Interviewer: The target is a bacterial formylmethanofuran dehydrogenase, with the sequence: MEIPDDLQKAIDFHGHLCPGLAIGYRAARGAMQRLGLKRAYDEELVCVVENKSCSVDAVQYLSGCTFGKGNLIFQDYGKQVFTFALRRRPESALRVSLKAGAIDAPHDGEHPAERRQRVLETLLSSALEELFYIEEVDFEMPEEAQIEPSIPCKNCGEPTMQSRLVSREGCLLCIPCSHGWQPPSR

The starting nanobody, numbered sequentially along its chain, is: QVQLVESGGGLVQAGDSLRLACAASGITFGINYMGWFRQAPGKEREYIARIGRSGRNIYYADSVKGRYTISRDNAKNTAYLQMNSLKPEDTANYYCAALESYVVRKTGERFDYWGQGTQVTVSS

Folding the sequences together gives this model.
Amino acid sequence: MEIPDDLQKAIDFHGHLCPGLAIGYRAARGAMQRLGLKRAYDEELVCVVENKSCSVDAVQYLSGCTFGKGNLIFQDYGKQVFTFALRRRPESALRVSLKAGAIDAPHDGEHPAERRQRVLETLLSSALEELFYIEEVDFEMPEEAQIEPSIPCKNCGEPTMQSRLVSREGCLLCIPCSHGWQPPSR
Amino acid sequence: QVQLVESGGGLVQAGDSLRLACAASGITFGINYMGWFRQAPGKEREYIARIGRSGRNIYYADSVKGRYTISRDNAKNTAYLQMNSLKPEDTANYYCAALESYVVRKTGERFDYWGQGTQVTVSS
Repeated sequence: MEIPDDLQKAIDFHGHLCPGLAIGYRAARGAMQRLGLKRAYDEELVCVVENKSCSVDAVQYLSGCTFGKGNLIFQDYGKQVFTFALRRRPESALRVSLKAGAIDAPHDGEHPAERRQRVLETLLSSALEELFYIEEVDFEMPEEAQIEPSIPCKNCGEPTMQSRLVSREGCLLCIPCSHGWQPPSR
Repeated sequence: QVQLVESGGGLVQAGDSLRLACAASGITFGINYMGWFRQAPGKEREYIARIGRSGRNIYYADSVKGRYTISRDNAKNTAYLQMNSLKPEDTANYYCAALESYVVRKTGERFDYWGQGTQVTVSS
């Protein structure tokens, strides 16, 4: 099977090809095509992921929704479910959910390597609708990140976003220091 | 875990106004939707209002539209239901509900957490 250029780049980003990466690749590519998005990044896109497995790396790479940009949101439900929403059209978000039957159980006598190859071929070649439930949903769009100053923690001196400081006995502390963390001397 | 506590219920006369509040605590992921339901004795629970975190995605049931206003204060993690022009038919136990998910199905009312309820009684 020939590896598409975009899949190869996701493999390079993640470090190897695995069933989880293939799931995330198909989900993200399928959703972006249905939303009319090109591979060029679109800062107006937000994605909610419901797990933190290999599939999320493919979602980040293909969609441009990343933890650092703040447009990848994690809600730990442990599910291979990915919801893609445009900030300008939150009422037309797409929820992409892996079907229970998308990955078969091991066959009797099947070697683990043979199963892995068969699963990968299924994930990469099946019709998208055979792999996922795809549903249009409403989406509560989060506010974009606000610029805020950092203030040194009174105990460790480390710059800390003002919204993340805790007041304890009249001192502004970072959360670790408020729980007793002691920085290295000097 | 999220806990919801309603307040502001009571006995009022028809035509009066009443304001309910629902305070949320124990929040893990943030509360994306807060809603209000009501249930009169012997009747099914009725979904009457919802508000998203942004103040958008507001819903009202036809039975209360124009008379009830939902709002929220995110700094206090509190939702409010302003009920005007109350009728005896509005008599019910009012429940607050909350949803941490960013996703709401277009055809359903799904909430993860529920309060204990506060009684509203409207006499003629």

Designer: Every structure here, and every gain, loss or neutral effect, is a computational estimate rather than a measurement.

Interviewer: What does G52K, in CDR2, do?

Designer: It is predicted to impair binding. Gly52 only grazes the target's Glu140, and with lysine the model finds no reliable placement for the nanobody. Lysine's charge should suit a glutamate, so lack of room may be the problem.

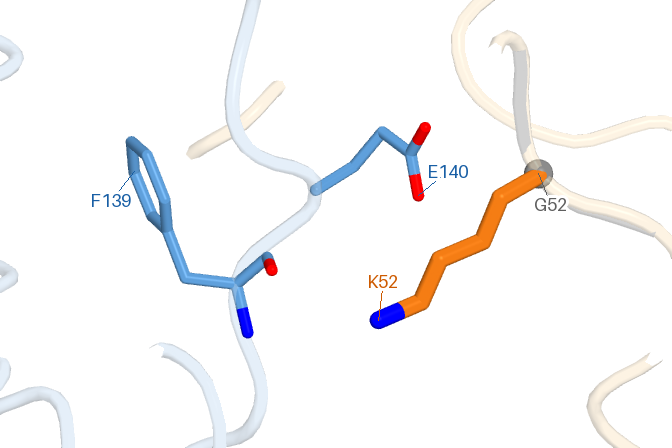
G52K overlaid on the earlier pose, with the old residue gray, the new one orange, and target Phe139 and Glu140 blue. The close-ups each come from a single predicted structure, whose polar contacts are dashed; the description keeps to bonds found in a majority of the models.

Interviewer: And G52Y at the same position?

Designer: This variant is less likely to bind, by the model, and its pose is also uncertain. Charged and aromatic replacements both lose to glycine, which suggests that size matters here. The starting design remains the current lead.

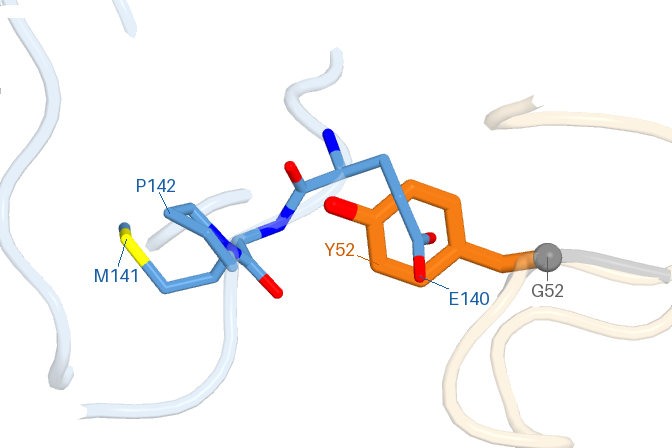
G52Y overlaid on the earlier pose, beside target Glu140, Met141 and Pro142.

Interviewer: What about R53M, next door?

Designer: The mutation is predicted to be damaging. Arg53 lies against the target's Glu140 and hydrogen-bonds to it through its backbone. Methionine gives no dependable pose. It could make the same backbone bond, so the missing positive charge is a plausible cause.

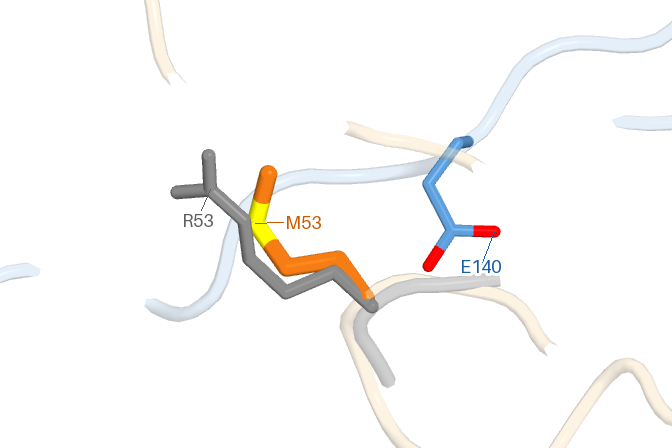
R53M with target Glu140.

Interviewer: How does V104Y, in CDR3, fare?

Designer: It is predicted to improve binding greatly and becomes the current lead. Like valine, Tyr104 pairs backbone to backbone with the target's Asp138. Elsewhere, binder Asn57 gains a hydrogen bond to the backbone of target Phe139, and binder Arg105 settles against target Arg95. Binder Lys106, however, loses contacts, including its salt bridge to Asp138. These shifts don't clearly explain so large a gain.

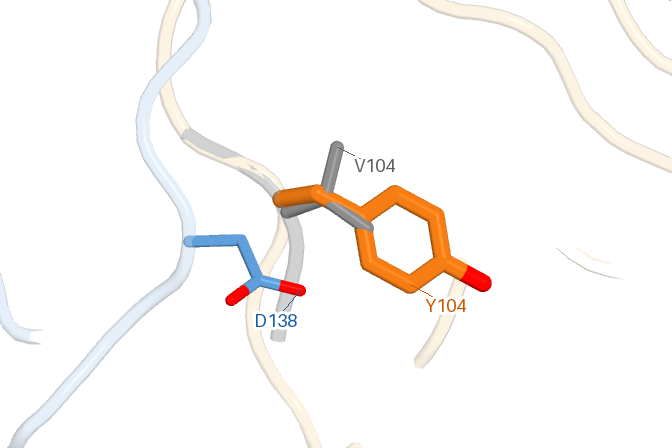
V104Y with target Asp138.

Interviewer: What happens with Y33F, G52R, K106R and T107I together?

Designer: The combination is predicted to be severely damaging, and no trustworthy pose emerges. In the current lead, CDR1's Tyr33 hydrogen-bonds to the backbone of target Glu140, and phenylalanine lacks the hydroxyl for that. Arginine again puts bulk at binder position 52, while CDR3's Lys106 and Thr107 only brush the target beforehand. No single mutation can be blamed.

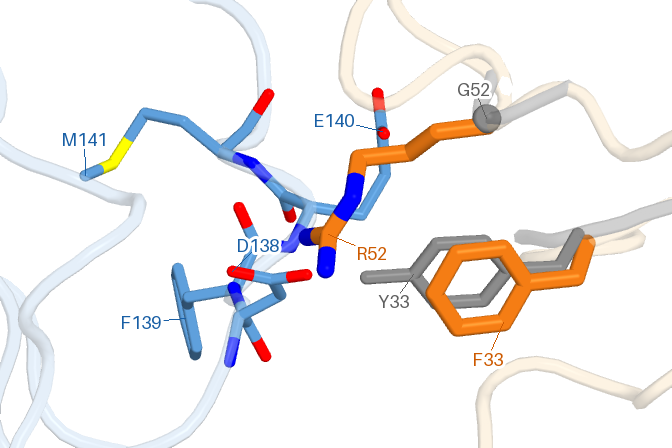
G52R and Y33F overlaid on the earlier pose, beside target Asp138, Phe139, Glu140 and Met141.

Interviewer: And V103W, in CDR3?

Designer: By the model, it makes the nanobody less likely to bind. Val103 rests on the target's Thr83, Val137 and Phe139, whereas tryptophan keeps Val137 and reaches Arg95. Binder Phe29 gains contact with target Gln75, Asp76 and Tyr77, but binder Tyr33, Arg53 and Ser54 each lose an interaction with target Glu140. The larger ring may shift the nanobody in this background.

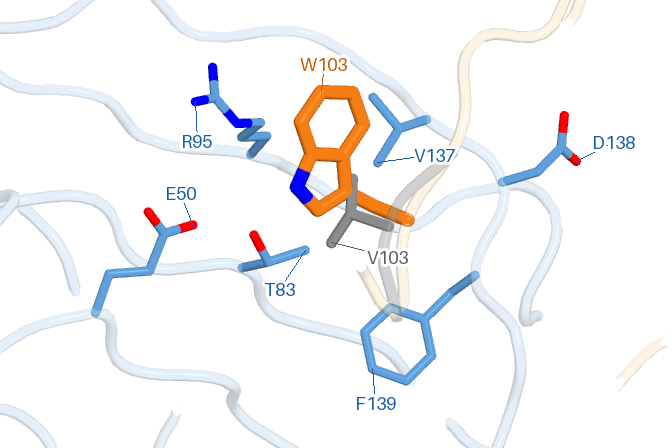
V103W among target Glu50, Thr83, Arg95, Val137, Asp138 and Phe139.

Interviewer: The next round combines R53K, S101T, V103W and Y104V. What is the result?

Designer: Together they are predicted to be advantageous, and all four carry forward. Lys53 keeps arginine's charge and its contacts with target Glu140. In CDR3, Thr101 leans on target Tyr77, which serine hardly reaches. Trp103 again meets target Arg95 and Val137, and the restored Val104 keeps the backbone pairing with target Asp138. Binder Lys106 regains contact with target Glu91 and Glu136, though binder Tyr102 loses its backbone bond to target Gln75. The credit can't be divided, but tryptophan's value may depend on its neighbors.

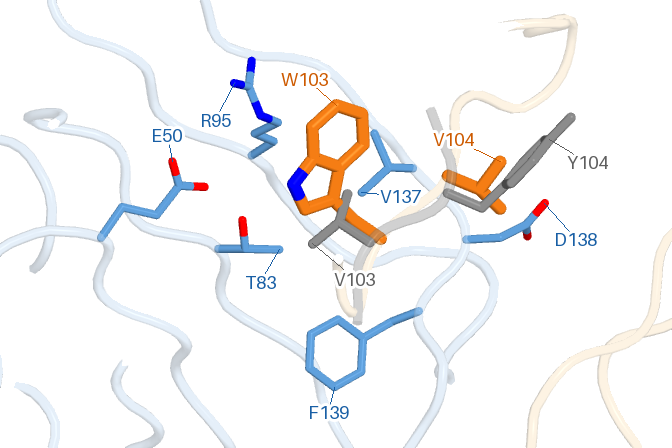
V103W and Y104V among target Glu50, Thr83, Arg95, Val137, Asp138 and Phe139.

Interviewer: What does Y102N do in CDR3?

Designer: It is predicted to impair binding. Tyr102 spreads across the target's Val48, Ile73, Gln75, Phe139 and Pro142. Asparagine keeps the backbone pairing with target Glu140 and adds hydrogen bonds to Gln75 and Glu140, but no longer covers Ile73 or Pro142. On this largely nonpolar patch, polar bonds seem a poor substitute for a ring.

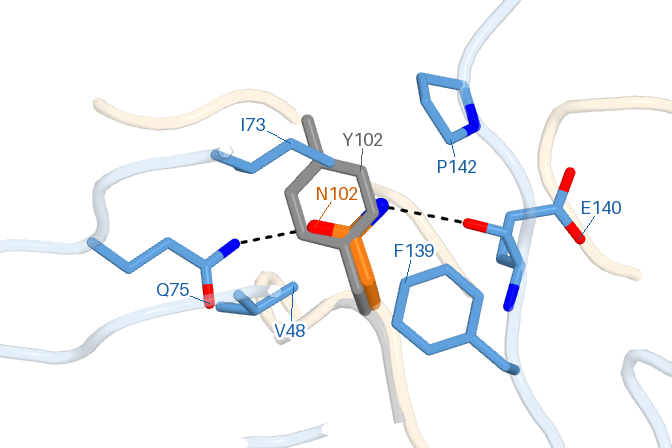
Y102N with target Val48, Ile73, Gln75, Phe139, Glu140 and Pro142.

Interviewer: And K106T, further along that loop?

Designer: The model makes this variant less likely to bind. Lys106 stretches along the target's Glu136 and Val137, hydrogen-bonds to the Glu91 backbone and forms a salt bridge with Asp138. Threonine holds no lasting contact, probably because it lacks both the reach and the charge for this acidic stretch.

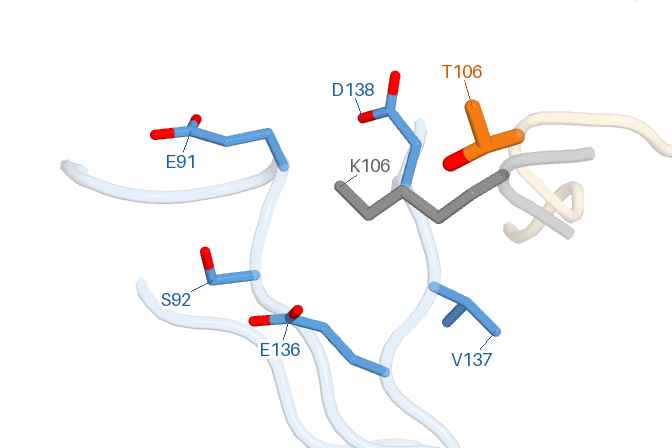
K106T near target Glu91, Ser92, Glu136, Val137 and Asp138.

Interviewer: What about V104G?

Designer: It is predicted to be very damaging. Val104 pairs with the backbone of target Asp138, and with glycine the model cannot place the nanobody with confidence. Valine and tyrosine both support that pairing, so a side chain may be needed to hold the loop extended, where glycine leaves it too flexible.

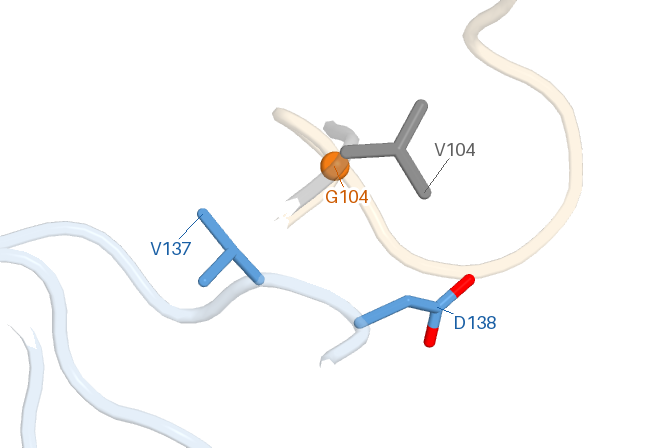
V104G beside target Val137 and Asp138.

Interviewer: How do K53R, E100D, T101S and K106D fare together?

Designer: They are predicted to impair binding sharply. Binder Arg53 and Asp100 keep their backbone bonds to target Glu140 and Gln75, respectively, but Ser101 loses target Tyr77, and Asp106 loses all of lysine's contacts. An acid facing an acidic stretch is a natural suspect, though this round doesn't isolate it.

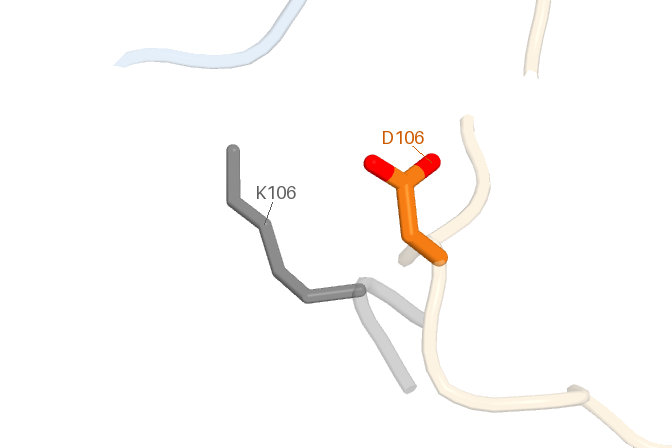
K106D with the old binder overlaid on the new pose, and no target residue near enough to draw.

Interviewer: What does G30S, in CDR1, do?

Designer: It is predicted to improve binding and joins the current lead. Neither glycine nor serine stays in touch with the target. Elsewhere, binder Arg50 gains a salt bridge to target Asp138 and binder Trp103 meets target Thr83, while binder Phe29 leaves target Tyr77. Any benefit is presumably indirect, perhaps through loop shape.

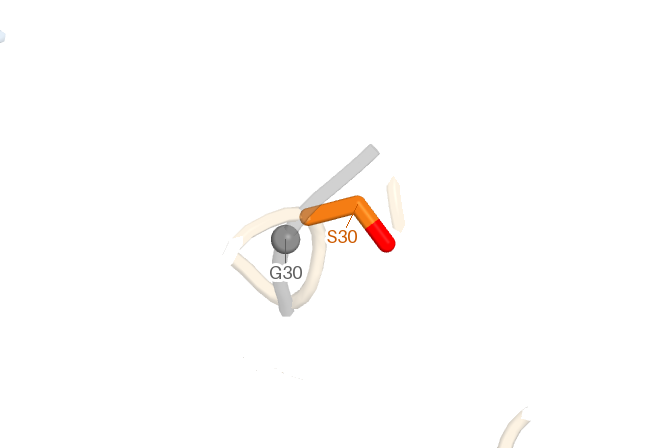
G30S, with no target residue near enough to draw.

Interviewer: And K53H, back in CDR2?

Designer: That mutation is predicted to be damaging. Histidine keeps lysine's contacts with target Glu140, so they don't explain the result. Like methionine, though, histidine is mostly uncharged, which fits a preference for positive charge here.

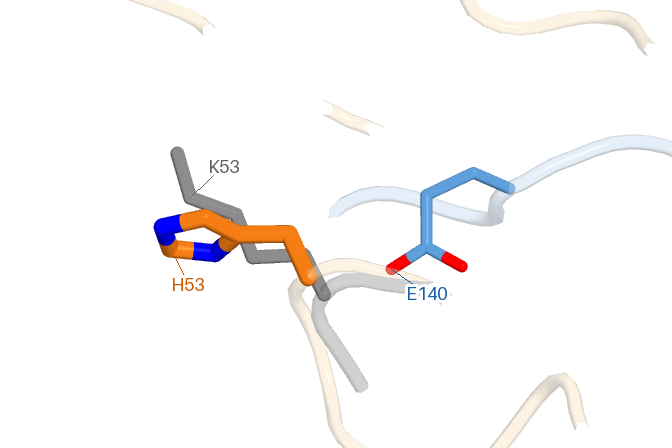
K53H with target Glu140.

Interviewer: How about F29D, in CDR1?

Designer: The variant is more likely to bind, by the model, and becomes the current lead. Neither Phe29 nor Asp29 holds a contact with the target. New hydrogen bonds link binder Asn57 to target Glu140 and binder Trp103 to target Glu50, although binder Arg110 comes near the like-charged target Lys79. The nanobody may sit slightly differently, but the cause is unclear.

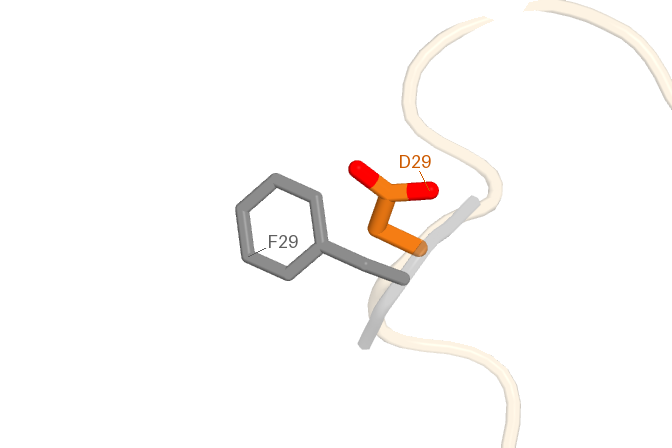
F29D, with no target residue near enough to draw.

Interviewer: What does T101Q do in CDR3?

Designer: It is predicted to be tolerated, with about the same outcome, so Thr101 stays. Glutamine only skims the target's Gln75 and Tyr77, where threonine rests on Tyr77. Binder Trp103 loses its bond to target Glu50, but binder Arg110 moves away from target Lys79, so the changes may offset each other.

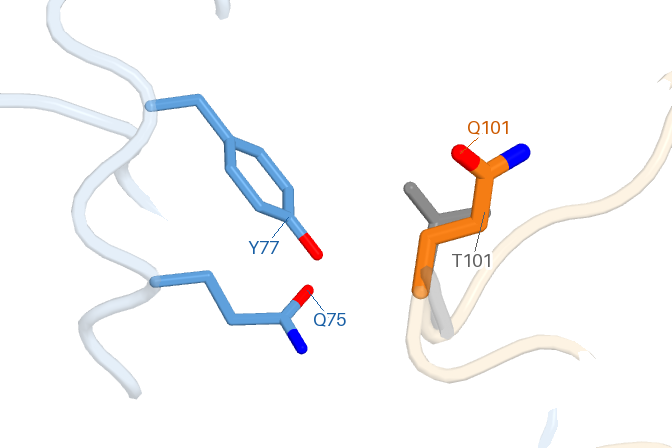
T101Q with target Gln75 and Tyr77.

Interviewer: And W103L?

Designer: A large impairment of binding is predicted. Leucine still touches the target's Thr83, Arg95 and Val137, but cannot donate tryptophan's hydrogen bond to Glu50. Binder Asn57 also loses its bond to target Glu140, and binder Thr101 leaves target Tyr77. In this background, the broad ring and its NH group appear to supply more than a nonpolar side chain alone can.

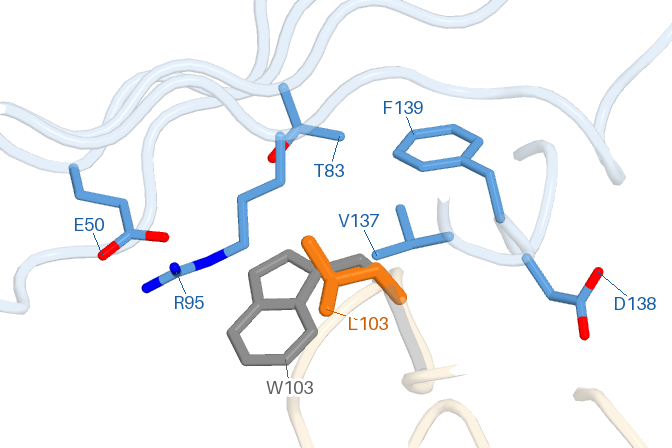
W103L among target Glu50, Thr83, Arg95, Val137, Asp138 and Phe139.

Interviewer: What comes of Y33H, G52N, S54G and T101R together?

Designer: The set is predicted to be strongly damaging. Binder Asn52 gains a hydrogen bond to target Glu140, and Arg101 keeps the contact with target Tyr77. However, His33 and Gly54 give up the bonds that tyrosine and serine make to Glu140, and binder Asn57 loses its bonds to target Phe139 and Glu140. Disrupting that network probably outweighs the gain, though the mutations can't be judged separately.

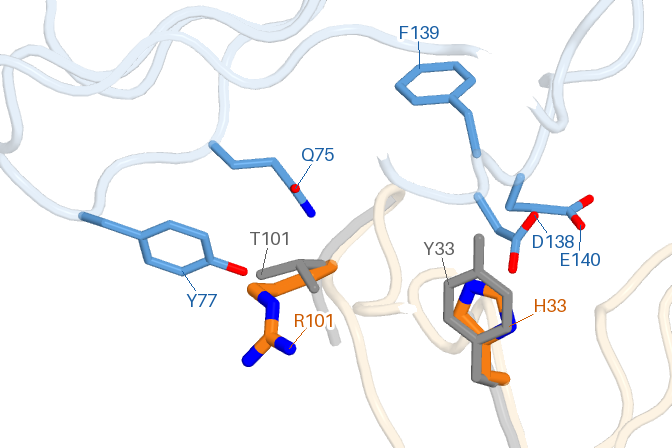
Y33H and T101R with target Gln75, Tyr77, Asp138, Phe139 and Glu140.

Interviewer: Which design is best overall?

Designer: It is the one carrying F29D, G30S, R53K, S101T and V103W, with valine back at position 104. It has a confidently modelled interface and is far more likely to bind than the start, by the model.

Its sequence is: QVQLVESGGGLVQAGDSLRLACAASGITDSINYMGWFRQAPGKEREYIARIGKSGRNIYYADSVKGRYTISRDNAKNTAYLQMNSLKPEDTANYYCAALETYWVRKTGERFDYWGQGTQVTVSS

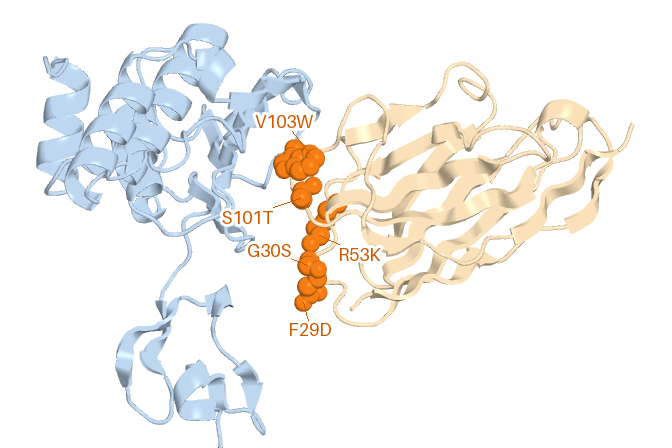
The final complex, with the target pale blue, the binder pale orange and side chains that differ from the start as orange spheres.

Interviewer: What does this target want from a binder?

Designer: The predictions favor a CDR3 laid along the target's Glu135 to Glu140, with binder positions 102 and 104 pairing backbone to backbone. Binder position 102 suits an aromatic ring over target Val48, Ile73 and Phe139, and 104 accepts valine or tyrosine. With Val104, tryptophan is favored at 103, reaching target Glu50, Thr83, Arg95 and Val137.

The target's acids draw positive partners: binder Arg105 for Glu135, and binder Lys106 and Arg50 for Asp138. Target Glu140 is held by hydrogen bonds from binder Tyr33, Ser54 and Asn57 and from the backbone of 53, where lysine or arginine is preferred. Binder Asp29 and Ser30 seem to help indirectly, and 101 allows some variation.

The predictions argue against bulk at binder position 52, loss of positive charge at 53 or 106, a small polar residue at 102, leucine at 103 and glycine at 104.